A binder for this site has to solve two chemical problems at once. The target, a single-stranded DNA-binding protein from Streptosporangiales, presents strands and loops where greasy side chains sit beside arginines and lysines. Covering the former sheds water favorably, but burying the latter without a partner is costly.

The target sequence: MDRNEVLLVGRLSAAAEEHALPSGDTVTKWRVIVRRRRHRRGAALTDSIPCVTFNPEVAAIVRTLKPRDYIEVTGAFRCRVFGPSAAKIWRYEVEVSSAKPFEAELTEPADPATDPPADSEGSVTALIPRQVAYLARAS

The starting binder, an 89-residue helical miniprotein: GKVSKKKLKKIVDEFEKLLKKWMPLFSEKEKKTVVSGFAKELKKLKGDIKKLRKFAKYFAENFLQAGFVDKKEAKEILKEAMDIIDKNQ

The two are predicted to dock like this:
Amino acid sequence: MDRNEVLLVGRLSAAAEEHALPSGDTVTKWRVIVRRRRHRRGAALTDSIPCVTFNPEVAAIVRTLKPRDYIEVTGAFRCRVFGPSAAKIWRYEVEVSSAKPFEAELTEPADPATDPPADSEGSVTALIPRQVAYLARAS
Amino acid sequence: GKVSKKKLKKIVDEFEKLLKKWMPLFSEKEKKTVVSGFAKELKKLKGDIKKLRKFAKYFAENFLQAGFVDKKEAKEILKEAMDIIDKNQ
Repeated sequence: MDRNEVLLVGRLSAAAEEHALPSGDTVTKWRVIVRRRRHRRGAALTDSIPCVTFNPEVAAIVRTLKPRDYIEVTGAFRCRVFGPSAAKIWRYEVEVSSAKPFEAELTEPADPATDPPADSEGSVTALIPRQVAYLARAS
Repeated sequence: GKVSKKKLKKIVDEFEKLLKKWMPLFSEKEKKTVVSGFAKELKKLKGDIKKLRKFAKYFAENFLQAGFVDKKEAKEILKEAMDIIDKNQ
């Protein structure tokens, strides 16, 4: 029983690129930025993980997102080889079968020195999944 | 049989256009690499029609095996490739 499963939660790097194939089918590409917890010098490291989908329902969801919006994707890791034997291209990407936006409150920090918003419970970060909520609990 | 050198050049040009038509999300560098590579392989067939038809199958299969197209799309690519060969005999 072969198994190839990827789950990523992170932020959209840029608006997705969409292209139509001559058949009328679409290919949609984006990148998910995932922060690494450990770092040898304390500076945060990130992974920019390329994602692709041929599924129009997934594409529609990603199309609604802006750069830095949180997204959850599930799919499979793909190693694609294309081209003639002397001129091959190798691609490594996650082929996404399911996506959903994360409920992350994108409020600006309530800064008493500037302009505190009247509506801020402030803790949208408490709605973020355990990994992010664990970090956001300190703020 | 064989096609003339002139017709082989036209077949190569048409295959390059077909390849680019189906590579919309590739970078320009990737396009240049793959297009040049396929063109070189086509030229080595020296216009042999039987080898060109076999190449058309290999060409369409390359898209399918990479997972950039589905089976229906691969058949469309194959048909277009065969049409290029047939038109230039």

Every structure here is computed, and each sequence change is judged by a predicted interface, with nothing measured. The starting design is our initial lead.

### Step 1: N62E and F68L

Were the binder to carry N62E and F68L, how would it fare against the current lead?

Result: Likely better, so both carry forward. In helix 3, N62 hydrogen-bonds to the backbone of the target's G83. E62 trades that for a salt bridge with the target's K88 and still touches its F82. Loop residue L68 also stays on F82 but leaves the target's R80. The new charge pair may help, though neither substitution is tested alone.

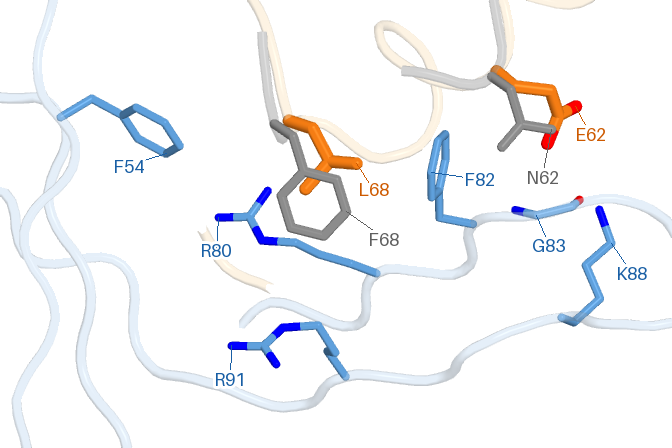
F68L and N62E near target R80, F82 and K88, with old side chains gray, new ones orange and target residues blue. In every panel, a dashed line is a polar contact in that particular model; some don't hold up in repeat predictions, and the text doesn't count them.

### Step 2: V34I, G37Y, A66Q and E76L

With V34I, G37Y, A66Q and E76L, would the complex be more or less stable?

Result: Less stable, by prediction. In helix 2, I34 adds contact with target G83, and Y37 spreads over target P84, A86 and A87. Q66 reaches target V81 and L76 meets target S23. However, binder positions 19 and 66 both lose the target's F82, so the added bulk may unseat existing packing.

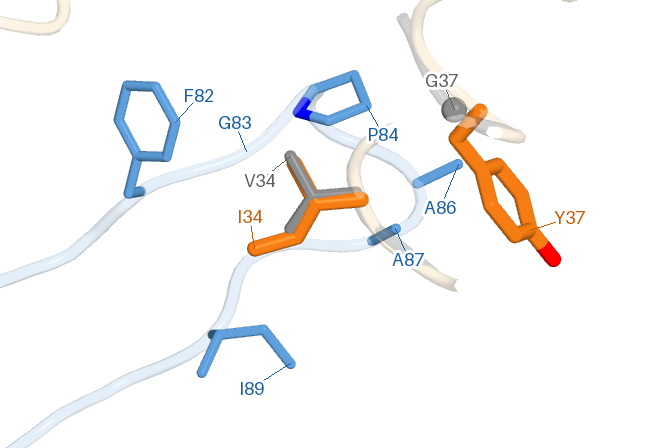
V34I and G37Y beside target F82, P84, A87 and I89.

### Step 3: K21E and W22E

Weaker or stronger: the binder with K21E and W22E?

Result: Far weaker in the model, with no dependable placement. Both helix 1 residues lie against the target's P22, and the tryptophan also covers its L21 and S23. Glutamate is probably a poor replacement for a broad ring on this largely nonpolar patch.

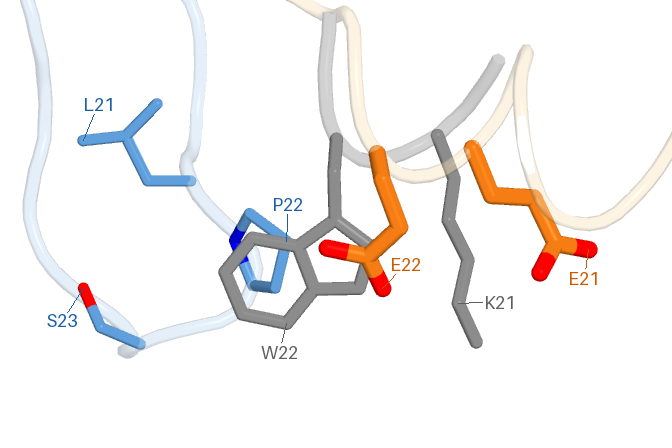
W22E and K21E by target L21, P22 and S23.

### Step 4: L25E and F63Y

Rank L25E with F63Y against the current lead: which should bind more strongly?

Result: The variant appears stronger and becomes the lead. Loop residue L25 rests on the target's V27, K29 and V52. E25 keeps touching V27 and forms salt bridges with target K29, R80 and R91, despite the target's E93 nearby. Y63, in helix 3, sits on target F82 as phenylalanine did. An acid facing a basic cluster is the likelier explanation, but the tyrosine may contribute.

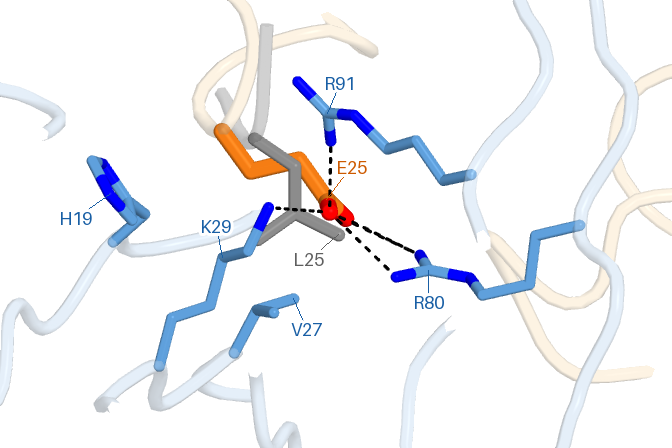
L25E among target K29, R80 and R91, with the two designs overlaid.

### Step 5: E25M, F26L, E30R and F38L

Should the variant with E25M, F26L, E30R and F38L bind worse than the current lead?

Result: Yes, far worse is the prediction, and its position is uncertain. The binder loses both acids that pair with target R91, and R30 could repel it. The rings on target I89 (F26) and F82 through P84 (F38) go too, so blame is hard to assign.

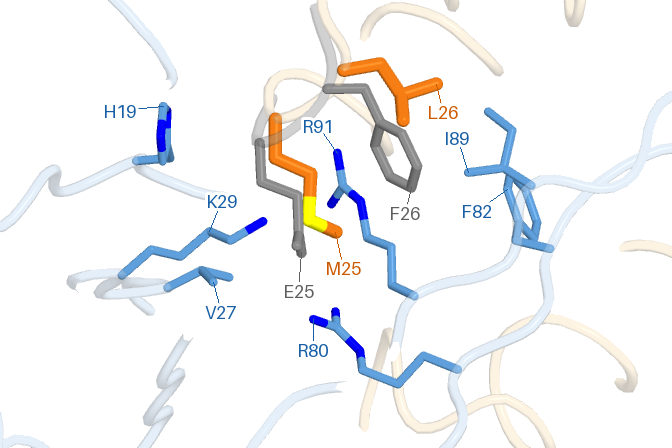
E25M and F26L overlaid near target K29, I89 and R91.

### Step 6: F26Q and Y63V

How would a binder carrying F26Q and Y63V fare?

Result: Likely far worse, with no reliable docking. Loop residue F26 lies against target I89 and R91, and Y63 against target F82. Polar glutamine and short valine plausibly leave these surfaces poorly covered.

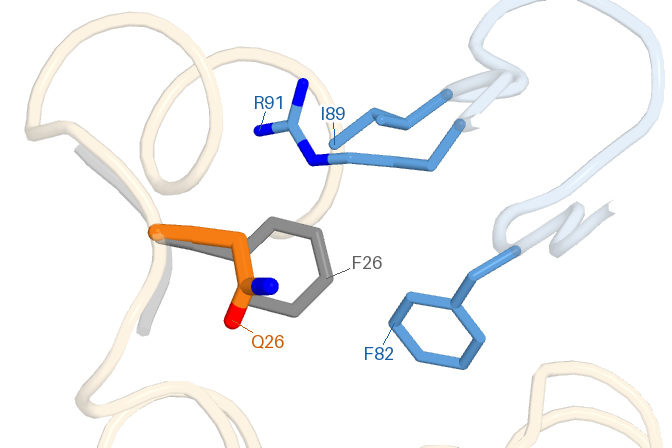
F26Q near target F82, I89 and R91.

### Step 7: K21E and E25G

If K21E and E25G go in, is the complex more or less stable?

Result: Less stable, the model suggests. G25 has no side chain to pair with the target's basic cluster, and neighboring P24 loses its backbone hydrogen bond to target H19. E21 only grazes target P22. This K21E variant still docks, hinting that W22E does much of the damage in step 3.

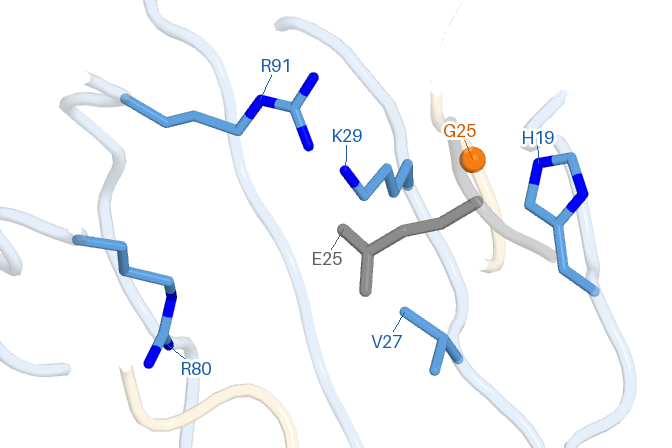
E25G facing target H19, K29, R80 and R91.

### Step 8: G37M and Y63M

Do G37M and Y63M make binding weaker or stronger?

Result: Predicted to be far weaker. M37 reaches target P84 and A87, which glycine hardly engages, and M63 still meets target F82. Meanwhile the binder's V34 loses target G83 and P84. As in step 2, a large residue at 37 may prop helix 2 away from the loop, though losing the ring at 63 could matter as much.

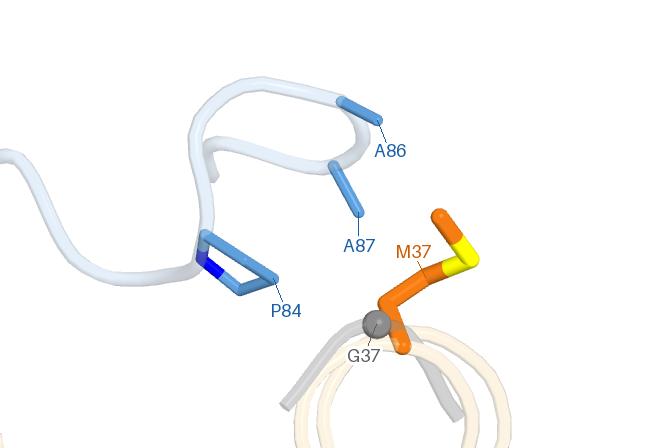
G37M against target P84, A86 and A87.

### Step 9: F26M, E28Q, V34L and E62L

Which should bind more strongly, the current lead or a variant with F26M, E28Q, V34L and E62L?

Result: The variant looks stronger, and all four carry forward. L34 keeps target F82 and I89, L62 covers target F82 and G83, and the binder's L19 regains F82. Better nonpolar packing around that ring may outweigh the lost salt bridges to target K88, K29 and R80. E25 still pairs with target R91. M26 merely brushes R91, so an aromatic seems dispensable there, and Q28 makes no lasting contact.

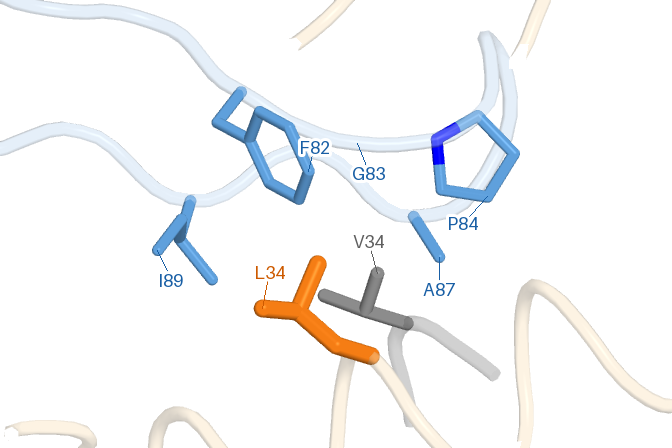
V34L beside target F82 and I89.

### Step 10: E25F, E41R, Y58M and L68V

Should we expect worse binding with E25F, E41R, Y58M and L68V?

Result: Yes, far worse, with no trustworthy pose. F25 cannot form a salt bridge with target R91, and valine may fall short of target F82, which L68 reaches. Positions 41 and 58, beside target P84, also change, leaving several suspects.

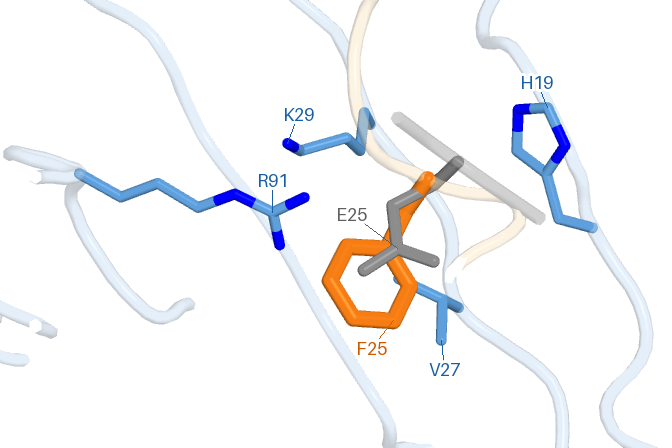
E25F overlaid near target H19, V27, K29 and R91.

### Step 11: L34M, F38Y, L62M and G67L

Were the binder to carry L34M, F38Y, L62M and G67L, how would it compare?

Result: Likely far worse, and the model cannot settle on a placement. L34, F38 and L62 all touch target F82, while G67 lies in a loop near target F54 and R80. Even conservative swaps may spoil a close fit, or the loop may need glycine's flexibility.

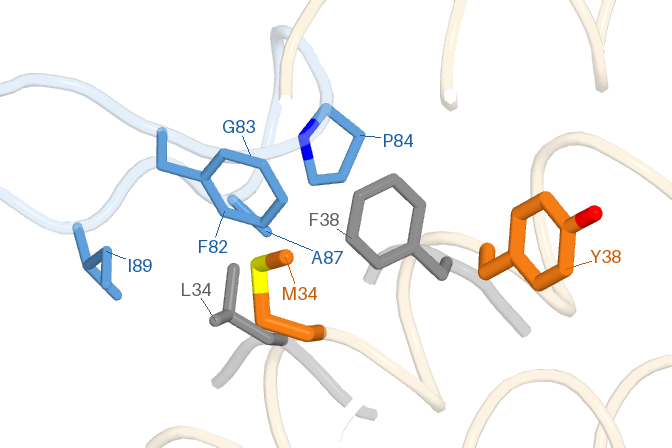
L34M and F38Y overlaid near target F82, P84 and I89.

### Step 12: L34F and Y63G

Would L34F and Y63G make the complex more or less stable?

Result: Much less stable in the prediction, with no convincing arrangement. Phenylalanine may crowd leucine's space against target F82 and I89. Glycine at 63 removes another partner of F82 and could loosen helix 3.

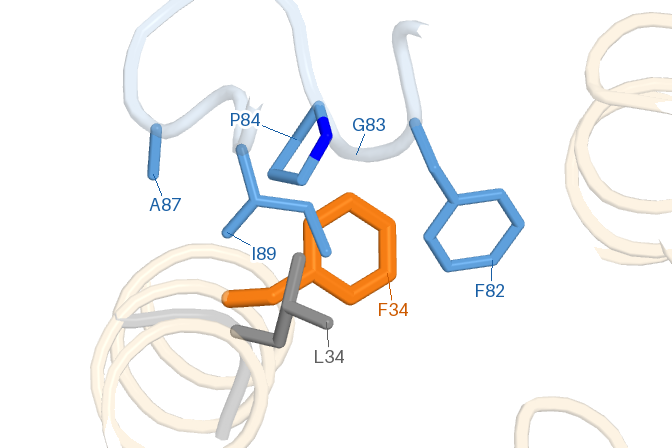
L34F overlaid beside target F82 and I89.

### Step 13: P24N and F38Y

Weaker or stronger with P24N and F38Y?

Result: Computed to be far weaker, and not reliably docked. P24 rests on target H19 and L21, and its rigidity may shape the loop carrying E25. Y38 adds a hydroxyl to a ring lying on target F82 through P84, where it may lack a partner. F38Y also features in step 11, but never alone.

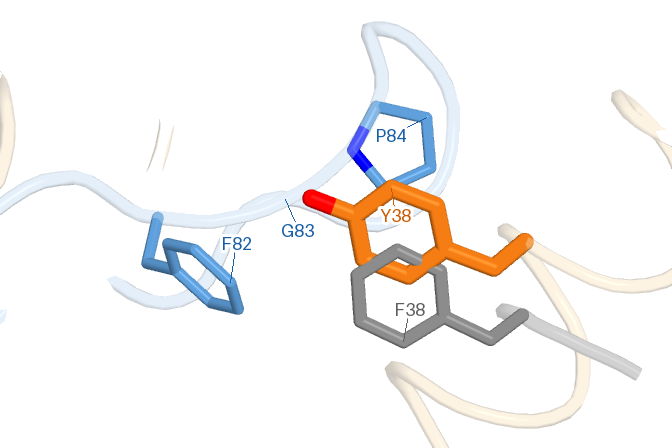
F38Y next to target F82, G83 and P84.

### Step 14: E41L and Y63P

Rank E41L with Y63P against the current lead: which holds the target better?

Result: The lead, by a wide predicted margin. L41 lets go of target P84 and P63 of target F82. Binder L19 and L34 lose F82 as well, although Y58 gains a hydrogen bond to the target's G83 backbone. Proline probably distorts helix 3 and disturbs the surrounding packing.

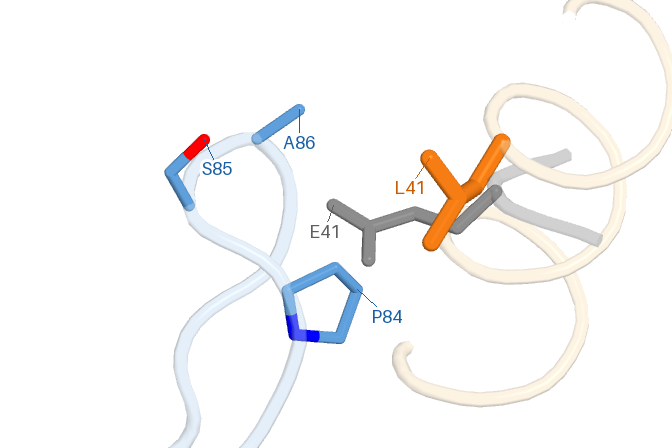
E41L near target P84, S85 and A86.

### Step 15: L19G, K21I, E25Q and L62I

Should L19G, K21I, E25Q and L62I worsen binding?

Result: Yes, greatly, according to the model, which finds no clear pose. Q25 keeps glutamate's shape but lacks its charge for target R91. G19 removes a side chain from target F82, I62 reshapes another, and I21 alters the contact with target P22. Charge alone therefore cannot be blamed.

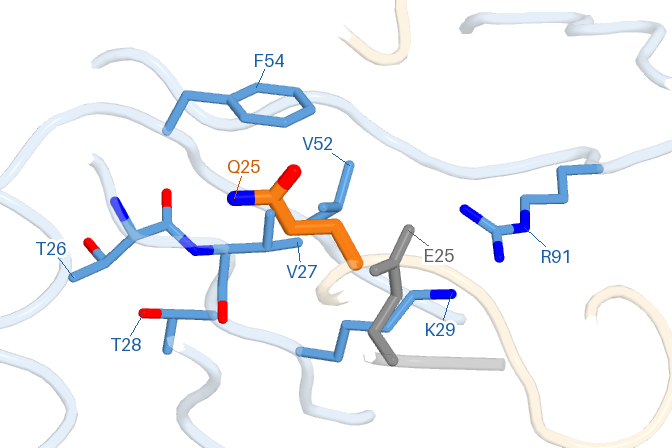
E25Q overlaid near target V27, K29 and R91.

### Step 16: W22R, P24Q, E25H and L68Q

How would the binder fare with W22R, P24Q, E25H and L68Q?

Result: Likely far worse, with its placement unresolved. Polar side chains replace those lying on target P22, L21 and F82, and histidine cannot supply an acid for target R91. These losses probably compound.

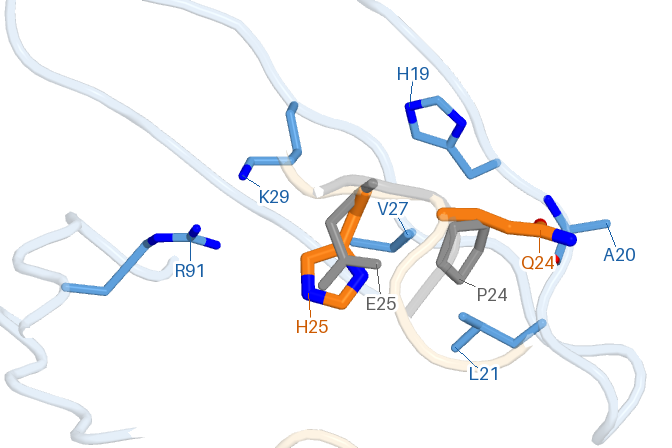
E25H and P24Q near target H19, L21, K29 and R91.

### Step 17: M23R, L34E, E41D and L68E

With M23R, L34E, E41D and L68E, is the complex more or less stable?

Result: Predicted to be far less stable, with no credible docking. M23, L34 and L68 all contact target F82, and charges there would probably be costly to bury. D41 also shortens the side chain touching target P84.

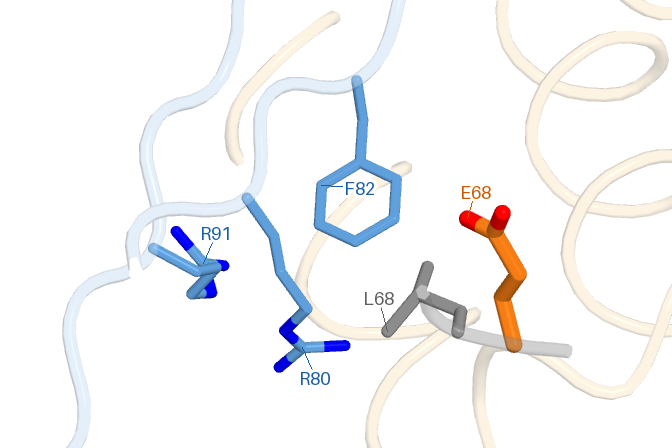
L68E near target R80, F82 and R91.

### What this target wants

The best design is the one from step 9, predicted to bind far better than the start, with a confidently modelled interface. It carries L25E, F26M, E28Q, V34L, N62L, F63Y and F68L.

Its sequence: GKVSKKKLKKIVDEFEKLLKKWMPEMSQKEKKTLVSGFAKELKKLKGDIKKLRKFAKYFAELYLQAGLVDKKEAKEILKEAMDIIDKNQ

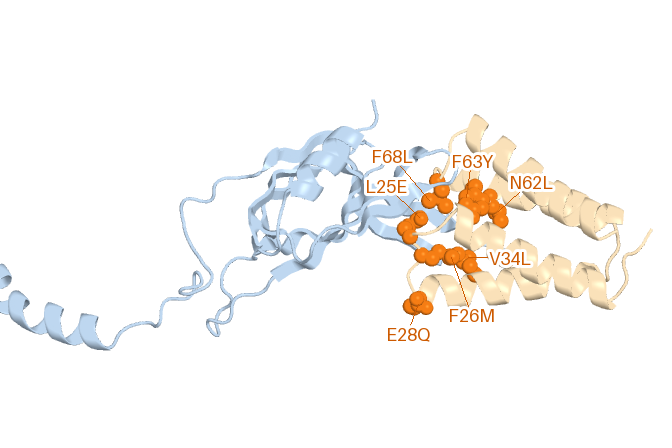
The whole final complex, with the target pale blue, the binder pale orange and side chains that differ from the start as orange spheres.

The predictions favor a close-fitting, largely nonpolar pocket for the target's F82, built from binder L19, M23, L34, F38, L62, Y63, A66 and L68, with an aromatic ring at 63. They also favor acids at binder positions 25 and 30, facing target R91. Every variant that gives up E25 fares worse, though always with other changes. Binder W22 and P24 cover the target's H19, L21 and P22 and look worth keeping.

The predictions disfavor charges or pared-down side chains around target F82, bulk at binder position 37, and glycine or proline at 63. Because the substitutions come in groups, these preferences are inferences, but the leads consistently keep that ring covered while offering the neighboring arginine an acid.